# A minibinder for an Actinomycetes immunity repressor

An arginine on a helix of this Actinomycetes immunity repressor offers a binder both a charged tip and a long stalk to pack against. The site also holds a proline, a valine, an aspartate, a tryptophan and further arginines.

Target sequence: MPASKIVDEGEVFRWFAEGKTYEEMIALYREKYSVETTIGLWANFRRRKGMAPRTTRDLDLIPWQVQERHRWAYPLQMLRLEGRRRATGESVRGPDAVRHANFLARLSDRHEVVEYRPETPEGFFYVPRQPTDVDLVRRP

Starting minibinder, 69 residues: MSIKEEAEELLKEIKKEGIKDPEKLYKIIKKKYPQLIEALYGDPDNPYFPPANVFKVEDVIEFLEEILE

Folding the sequences together gives this model.
Amino acid sequence: MPASKIVDEGEVFRWFAEGKTYEEMIALYREKYSVETTIGLWANFRRRKGMAPRTTRDLDLIPWQVQERHRWAYPLQMLRLEGRRRATGESVRGPDAVRHANFLARLSDRHEVVEYRPETPEGFFYVPRQPTDVDLVRRP
Amino acid sequence: MSIKEEAEELLKEIKKEGIKDPEKLYKIIKKKYPQLIEALYGDPDNPYFPPANVFKVEDVIEFLEEILE
């Protein structure tokens, strides 16, 4: 069967939704169907179906387990917008584009990163960047 | 009151009062729901903090609805 080595596409969409890596999908597919697949096969499926990859890079921007009381904090909202932009390649649209640009400009112009302090009511803080900081956030 | 509860109350107020002026809306939020200012517009100390009229009332409604999702 051409391109249709994938018998049940709904199952595959669920695997992507569950955050399975390509390596895990290769193993799952081998176990279930006795068929060898490749990273390229799964990456191509993702591209053909218009799915954004769920990568470990999302964890690079939000590396914390955020408490419910902090779930709606502005920096977290803006980090999610940037994560989605990076994952999809799509520009941030509408009025969110203004907020997103202002957030990034602050971090860049002030040389700051976002730090999460779960024990505080505020939760999130803009702090001066240090040499060990990578990207937009201070890792826990 | 939580941010989510304040967002619900503000949406009700916007609809009930028919608020159409972004500057009037901002003043209401600052006075009655000050913690929503940061959640909607960002840190007031940010040099890129937007003027009160940069977002239409409809835009702020959209931000509130995102909080309530």

All structures and binding effects here are computed rather than measured, and may be mistaken.

At the start, the binder's F55 and F63 lie against that arginine, target R99, and against target P95. The binder loop spanning positions 43 to 48 runs along target N102 to R110, while binder I67 meets target W72. Each trial modifies the working design, meaning the best so far.

## Trial 1: I to K at position 3, D to E at 45, D to I at 59

When these substitutions are modeled, the complex is greatly destabilized. Binder I3 and D45 only graze target W72 and R110, while D59 rests on target P95. The variant cannot be placed reliably, and these modest contacts do not explain so large a loss.

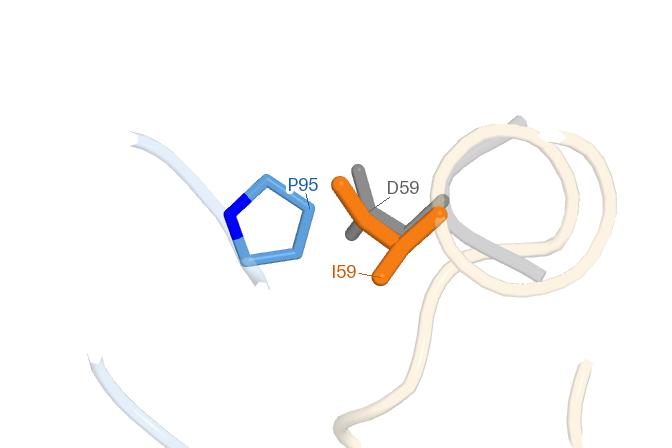
D to I at binder position 59 near target P95, overlaid on the earlier pose, with the old side chain gray, the new orange and target residues blue. Only one of the repeated predictions is pictured each time, with dashes for its possible hydrogen bonds; some don't hold up in repeat predictions, and the text doesn't count them.

## Trial 2: E to F at position 38, F to Y at 63

With this pair in place, predicted binding is far weaker than for the working design. Binder E38, in helix 3, merely brushes target Y74, whereas F63, in helix 4, presses against target P95 and R99. Tyrosine's added hydroxyl may fit poorly there, though no dependable pose emerges to show it.

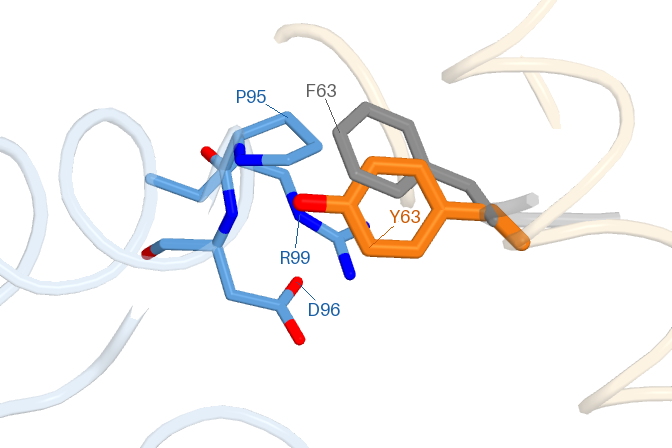
F to Y at binder position 63, overlaid on the earlier pose beside target P95, D96 and R99.

## Trial 3: D to Y at position 43, N to S at 46, Y to R at 48

If these substitutions go ahead, the working design is expected to remain much the better binder. In its loop, D43 forms a salt bridge with target R106, N46 leans on that arginine, and Y48 spans target N102, A105, R106 and D109. The variant's placement is uncertain, but removing an acid and adding a base beside target arginines plausibly hurts.

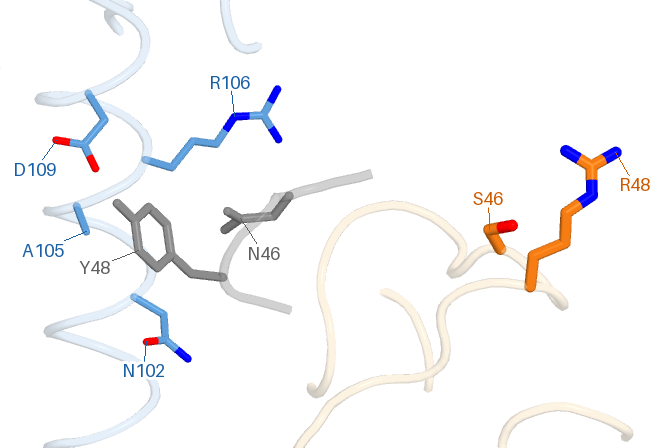
Y to R at binder position 48 and N to S at 46, overlaid near target N102, A105, R106 and D109.

## Trial 4: P to G at position 51, L to I at 64, E to K at 66

Predicted binding after these substitutions: improved. Binder E66, in helix 4, pairs with target R99 but sits near the like-charged target D96. K66 gives up that pairing and forms a salt bridge with D96. Turning repulsion into attraction is the likely benefit, since positions 51 and 64 make no lasting target contact, though the lysine is not tested alone. Binder E62 also settles against target P95, close to the negative D96. All three substitutions enter the working design.

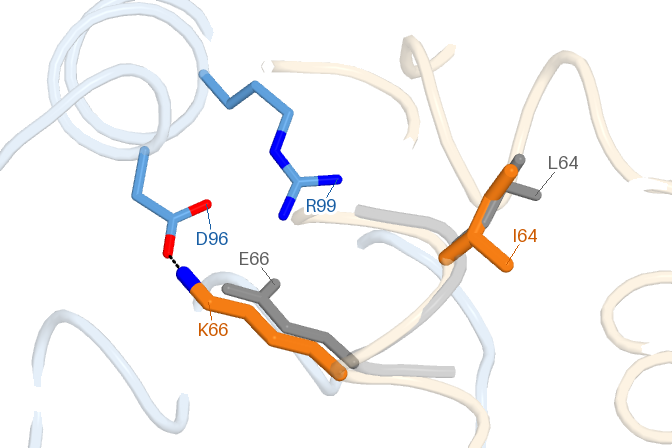
E to K at binder position 66 and L to I at 64, with target D96 and R99.

## Trial 5: P to T at position 47, F to K at 55

The binder bearing this pair is predicted to underperform the working design badly, with no clear binding mode. Its P47 hardly reaches target R110, but F55, also in a loop, covers target P95, V98 and R99. Lysine probably sacrifices that nonpolar packing while bringing positive charge toward the arginine.

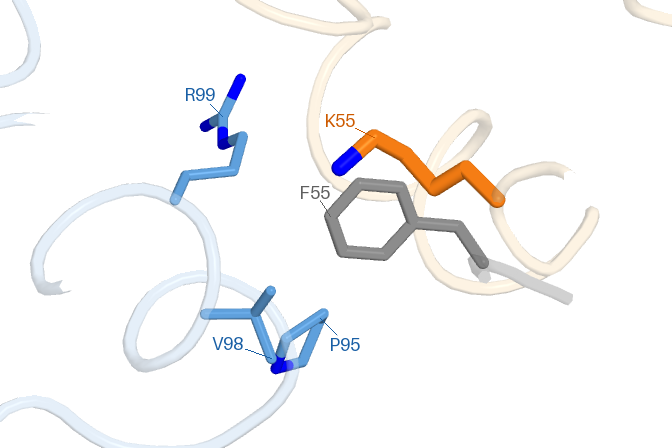
F to K at binder position 55, overlaid near target P95, V98 and R99.

## Trial 6: L to I at position 40, Y to E at 48, F to Y at 63

I'd call this set a heavy loser for predicted binding. It touches three attachments: binder L40's backbone hydrogen bond with target R99, Y48's hydrogen bonds with target N102 and D109, and F63's packing on target P95 and R99. Glutamate might repel D109, but the new pose is too uncertain to assign blame.

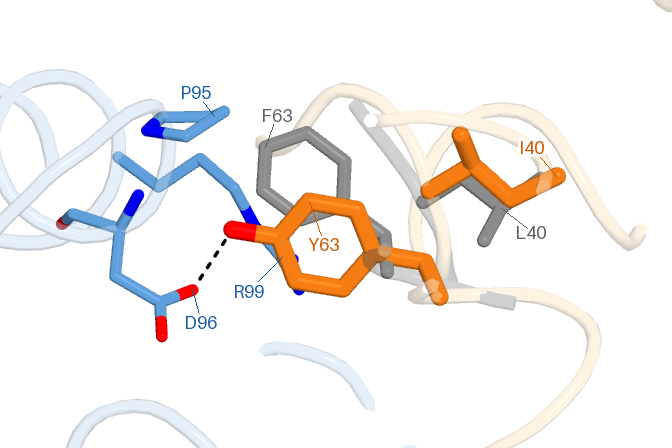
F to Y at binder position 63 and L to I at 40, with target P95, D96 and R99.

## Trial 7: A to D at position 39, D to Q at 45

Modeling these substitutions leaves the complex strongly destabilized and its geometry unresolved. In the working design, A39 and D45 make backbone hydrogen bonds with target Q77 and R110, respectively. Aspartate may crowd helix 3's close approach to the target, and glutamine removes a negative charge near R110.

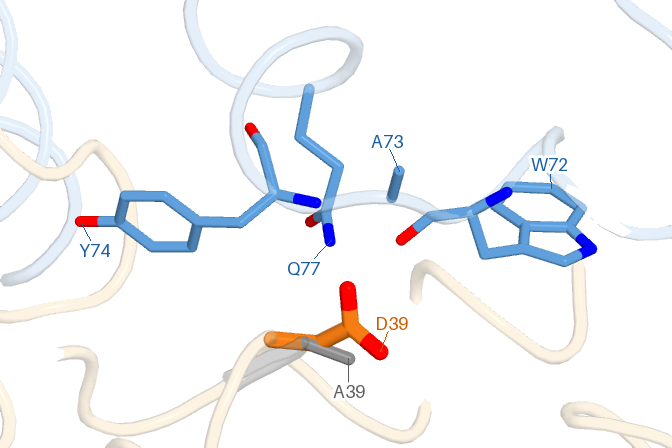
A to D at binder position 39, overlaid near target W72, A73, Y74 and Q77.

## Trial 8: Y to F at position 41, N to S at 46, F to E at 63

With these three in place, computed binding is much weaker than for the working design, and no convincing pose appears. Binder Y41 skims target Y74, and N46 rests on target R106. The likeliest cost is at position 63, where an acid replaces the ring against target P95 and R99 and could repel target D96.

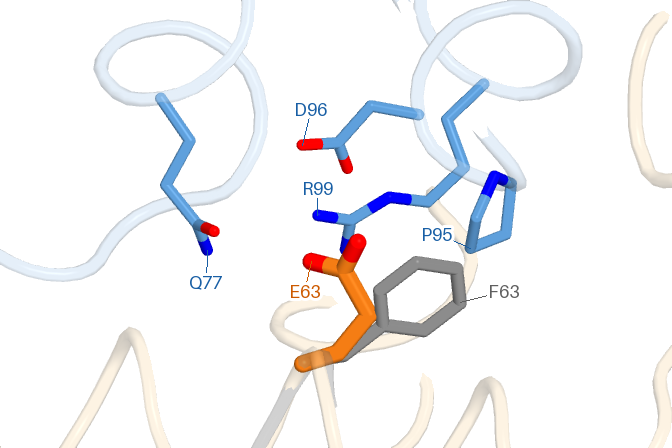
F to E at binder position 63, overlaid near target Q77, P95, D96 and R99.

## Trial 9: P to K at position 47, F to E at 63

If this pair goes ahead, the working design is predicted to stay far ahead. Binder F63's ring is again removed, and lysine replaces a loop-stiffening proline near the positive target R110. Either could explain why the variant finds no settled position.

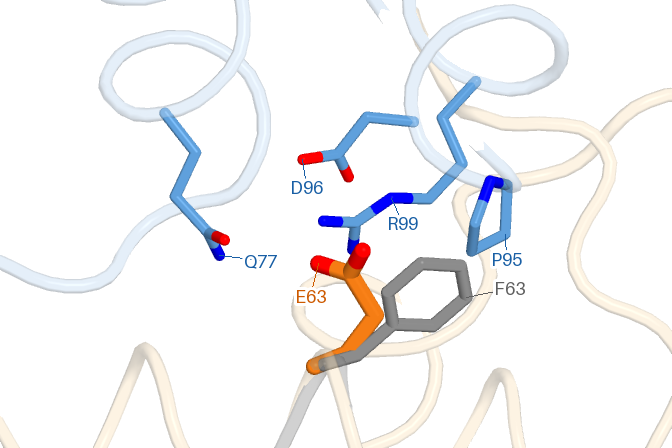
F to E at binder position 63, overlaid on the earlier pose with target Q77, P95, D96 and R99.

## Trial 10: Y to W at position 48, G to P at 51

Modeled binding after this pair: improved. Binder Y48 lies along target N102, A105 and D109, with hydrogen bonds to N102 and D109; W48 sits against target V98 instead. Binder D45 gains a salt bridge with target R110, while N46 leaves target R106. The larger ring's nonpolar contact and the new charge pair may outweigh the lost bonds. The restored P51 has no stable target contact but could stiffen the loop. Both substitutions are carried forward.

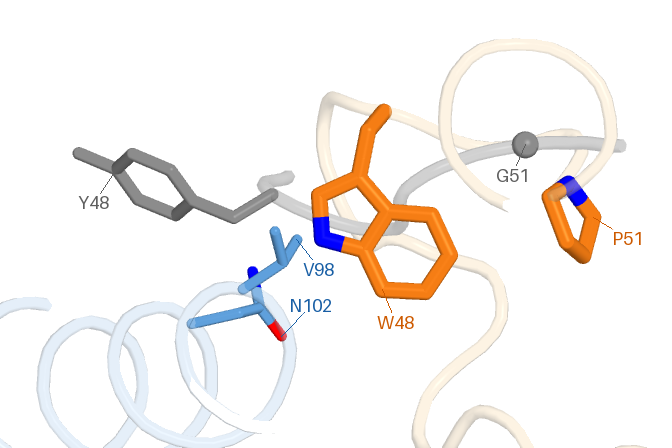
Y to W at binder position 48 and G to P at 51, with the old binder overlaid on the new pose near target V98 and N102.

## Trial 11: D to L at position 59, K to Q at 66, I to V at 67

The binder bearing these helix 4 substitutions falls far short of the working design in prediction. Its L59 and V67 still meet target P95 and W72, respectively, but Q66 loses the salt bridge to target D96 and only brushes W72. The pose shifts, separating binder F55 from target V98 and breaking the bridges from binder D43 and D45 to target R106 and R110. This helix therefore seems to help position the distant loop.

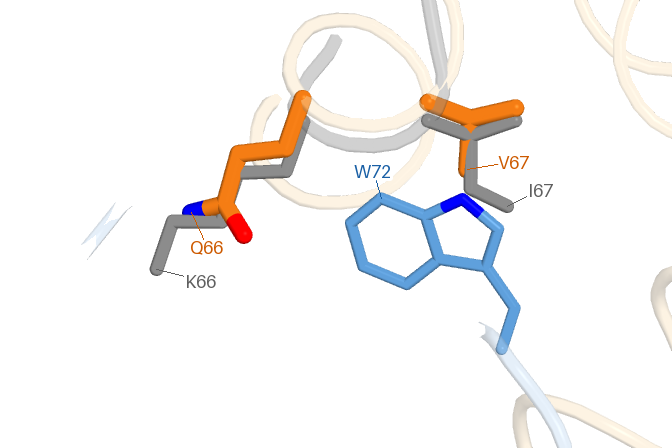
I to V at binder position 67 and K to Q at 66, with the old binder overlaid on the new pose near target W72.

## Trial 12: Y to F at position 41, D to A at 59, I to V at 67

I'd call this combination a loser for predicted binding, by a wide margin. Each substitution trims a binder side chain: Y41 near target Y74, D59 on target P95, and I67 on target W72. The small losses may add up, though there is no trustworthy pose to check.

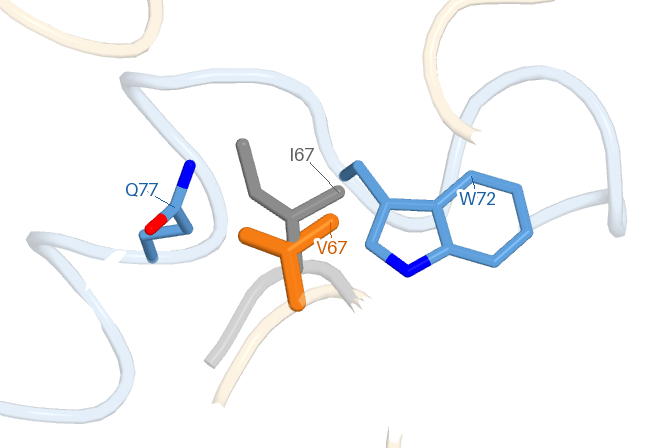
I to V at binder position 67, overlaid near target W72 and Q77.

## Trial 13: A to P at position 39, L to E at 40, I to K at 67

When this set is modeled, the complex is severely destabilized and has no well-defined arrangement. Proline could distort helix 3, where binder A39 and L40 make backbone hydrogen bonds with target Q77 and R99. The other substitutions put charges in place of nonpolar side chains, one of them against target W72.

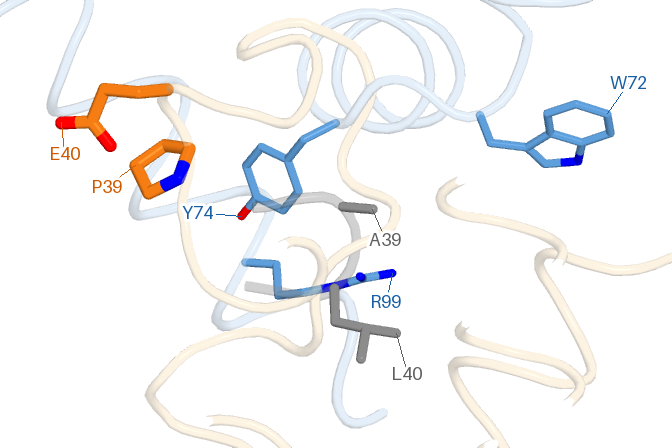
L to E at binder position 40 and A to P at 39, overlaid near target W72, Y74 and R99.

## Trial 14: P to A at position 47, F to Y at 55, F to W at 63

With these substitutions in place, expected binding is far weaker than for the working design, and the pose is doubtful. Binder P47 only grazes target N102, while both phenylalanines sit on target P95 and R99. Their replacements are still aromatic, suggesting that this patch is sensitive to ring size and polarity, although a loosened loop could contribute.

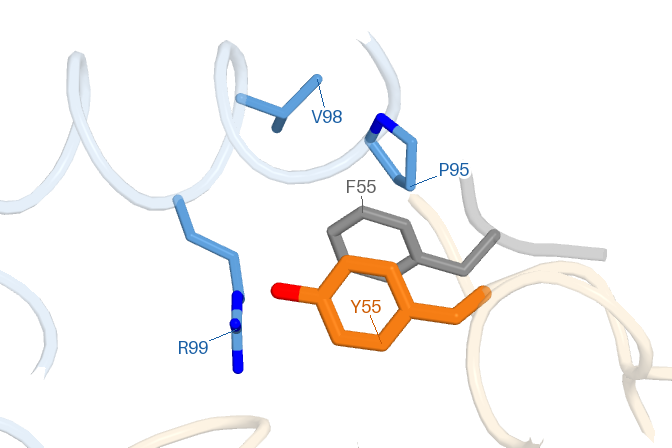
F to Y at binder position 55, overlaid near target P95, V98 and R99.

## Trial 15: L to Y at position 40, F to Q at 63

If these two go ahead, the working design remains by far the better predicted binder. Tyrosine's bulk may disturb the backbone hydrogen bond between binder position 40 and target R99, and glutamine offers target P95 little nonpolar surface. No reliable pose is available to separate the two effects.

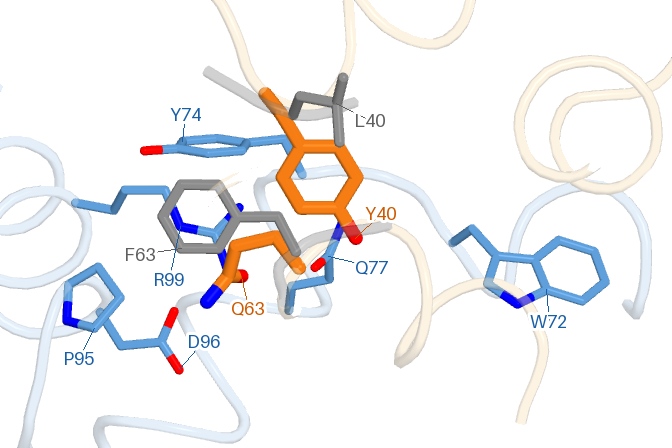
F to Q at binder position 63 and L to Y at 40, overlaid near target residues including Y74, P95 and R99.

## Trial 16: N to A at position 46, F to W at 49, I to L at 64

Computed binding after these substitutions: improved. Binder N46 packs and hydrogen-bonds with target N102, which A46 scarcely reaches, and positions 49 and 64 have no persistent target contact before or after. The contacts do not explain the gain, which may arise within the binder. All three substitutions are kept.

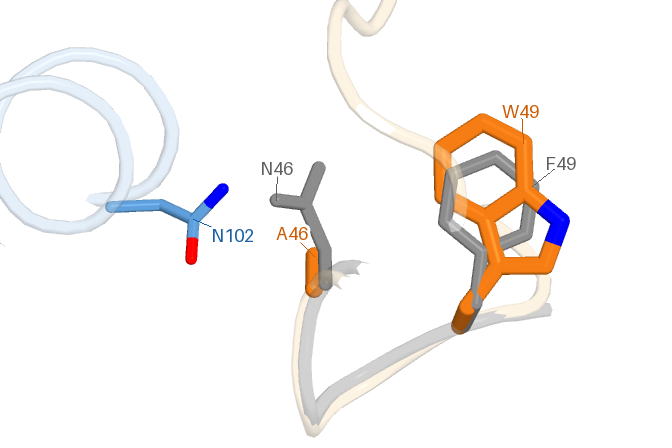
N to A at binder position 46 and F to W at 49, with target N102.

## The resulting design

The best design overall comes from trial 16: MSIKEEAEELLKEIKKEGIKDPEKLYKIIKKKYPQLIEALYGDPDAPWWPPANVFKVEDVIEFLEKILE

It is predicted to bind far better than the start, with a confidently modeled interface. It carries A46, W48, W49 and K66, while positions 51 and 64 have returned to their starting residues.

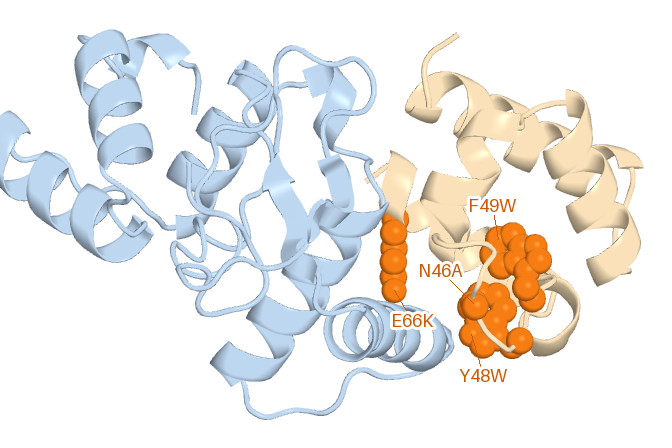
The whole final complex, with the target pale blue, the binder pale orange and side chains that differ from the start as orange spheres.

## What this target wants

The predictions favor phenylalanine at binder positions 55 and 63 against target P95 and R99, tryptophan at 48 against target V98, and isoleucine at 67 against target W72. Around this packing they favor matched charges: aspartates at binder positions 43 and 45 for target R106 and R110, and lysine at 66 for target D96. Binder A39 and L40 hold helix 3 to target Q77 and R99 through backbone hydrogen bonds.

Every trial combines substitutions, so each single-position preference is an inference. On that basis, the predictions argue against replacing either phenylalanine, even with another aromatic, placing a charge at 48, shortening I67, or altering the binder's A39, L40, P47, D59 or the aspartates at 43 and 45.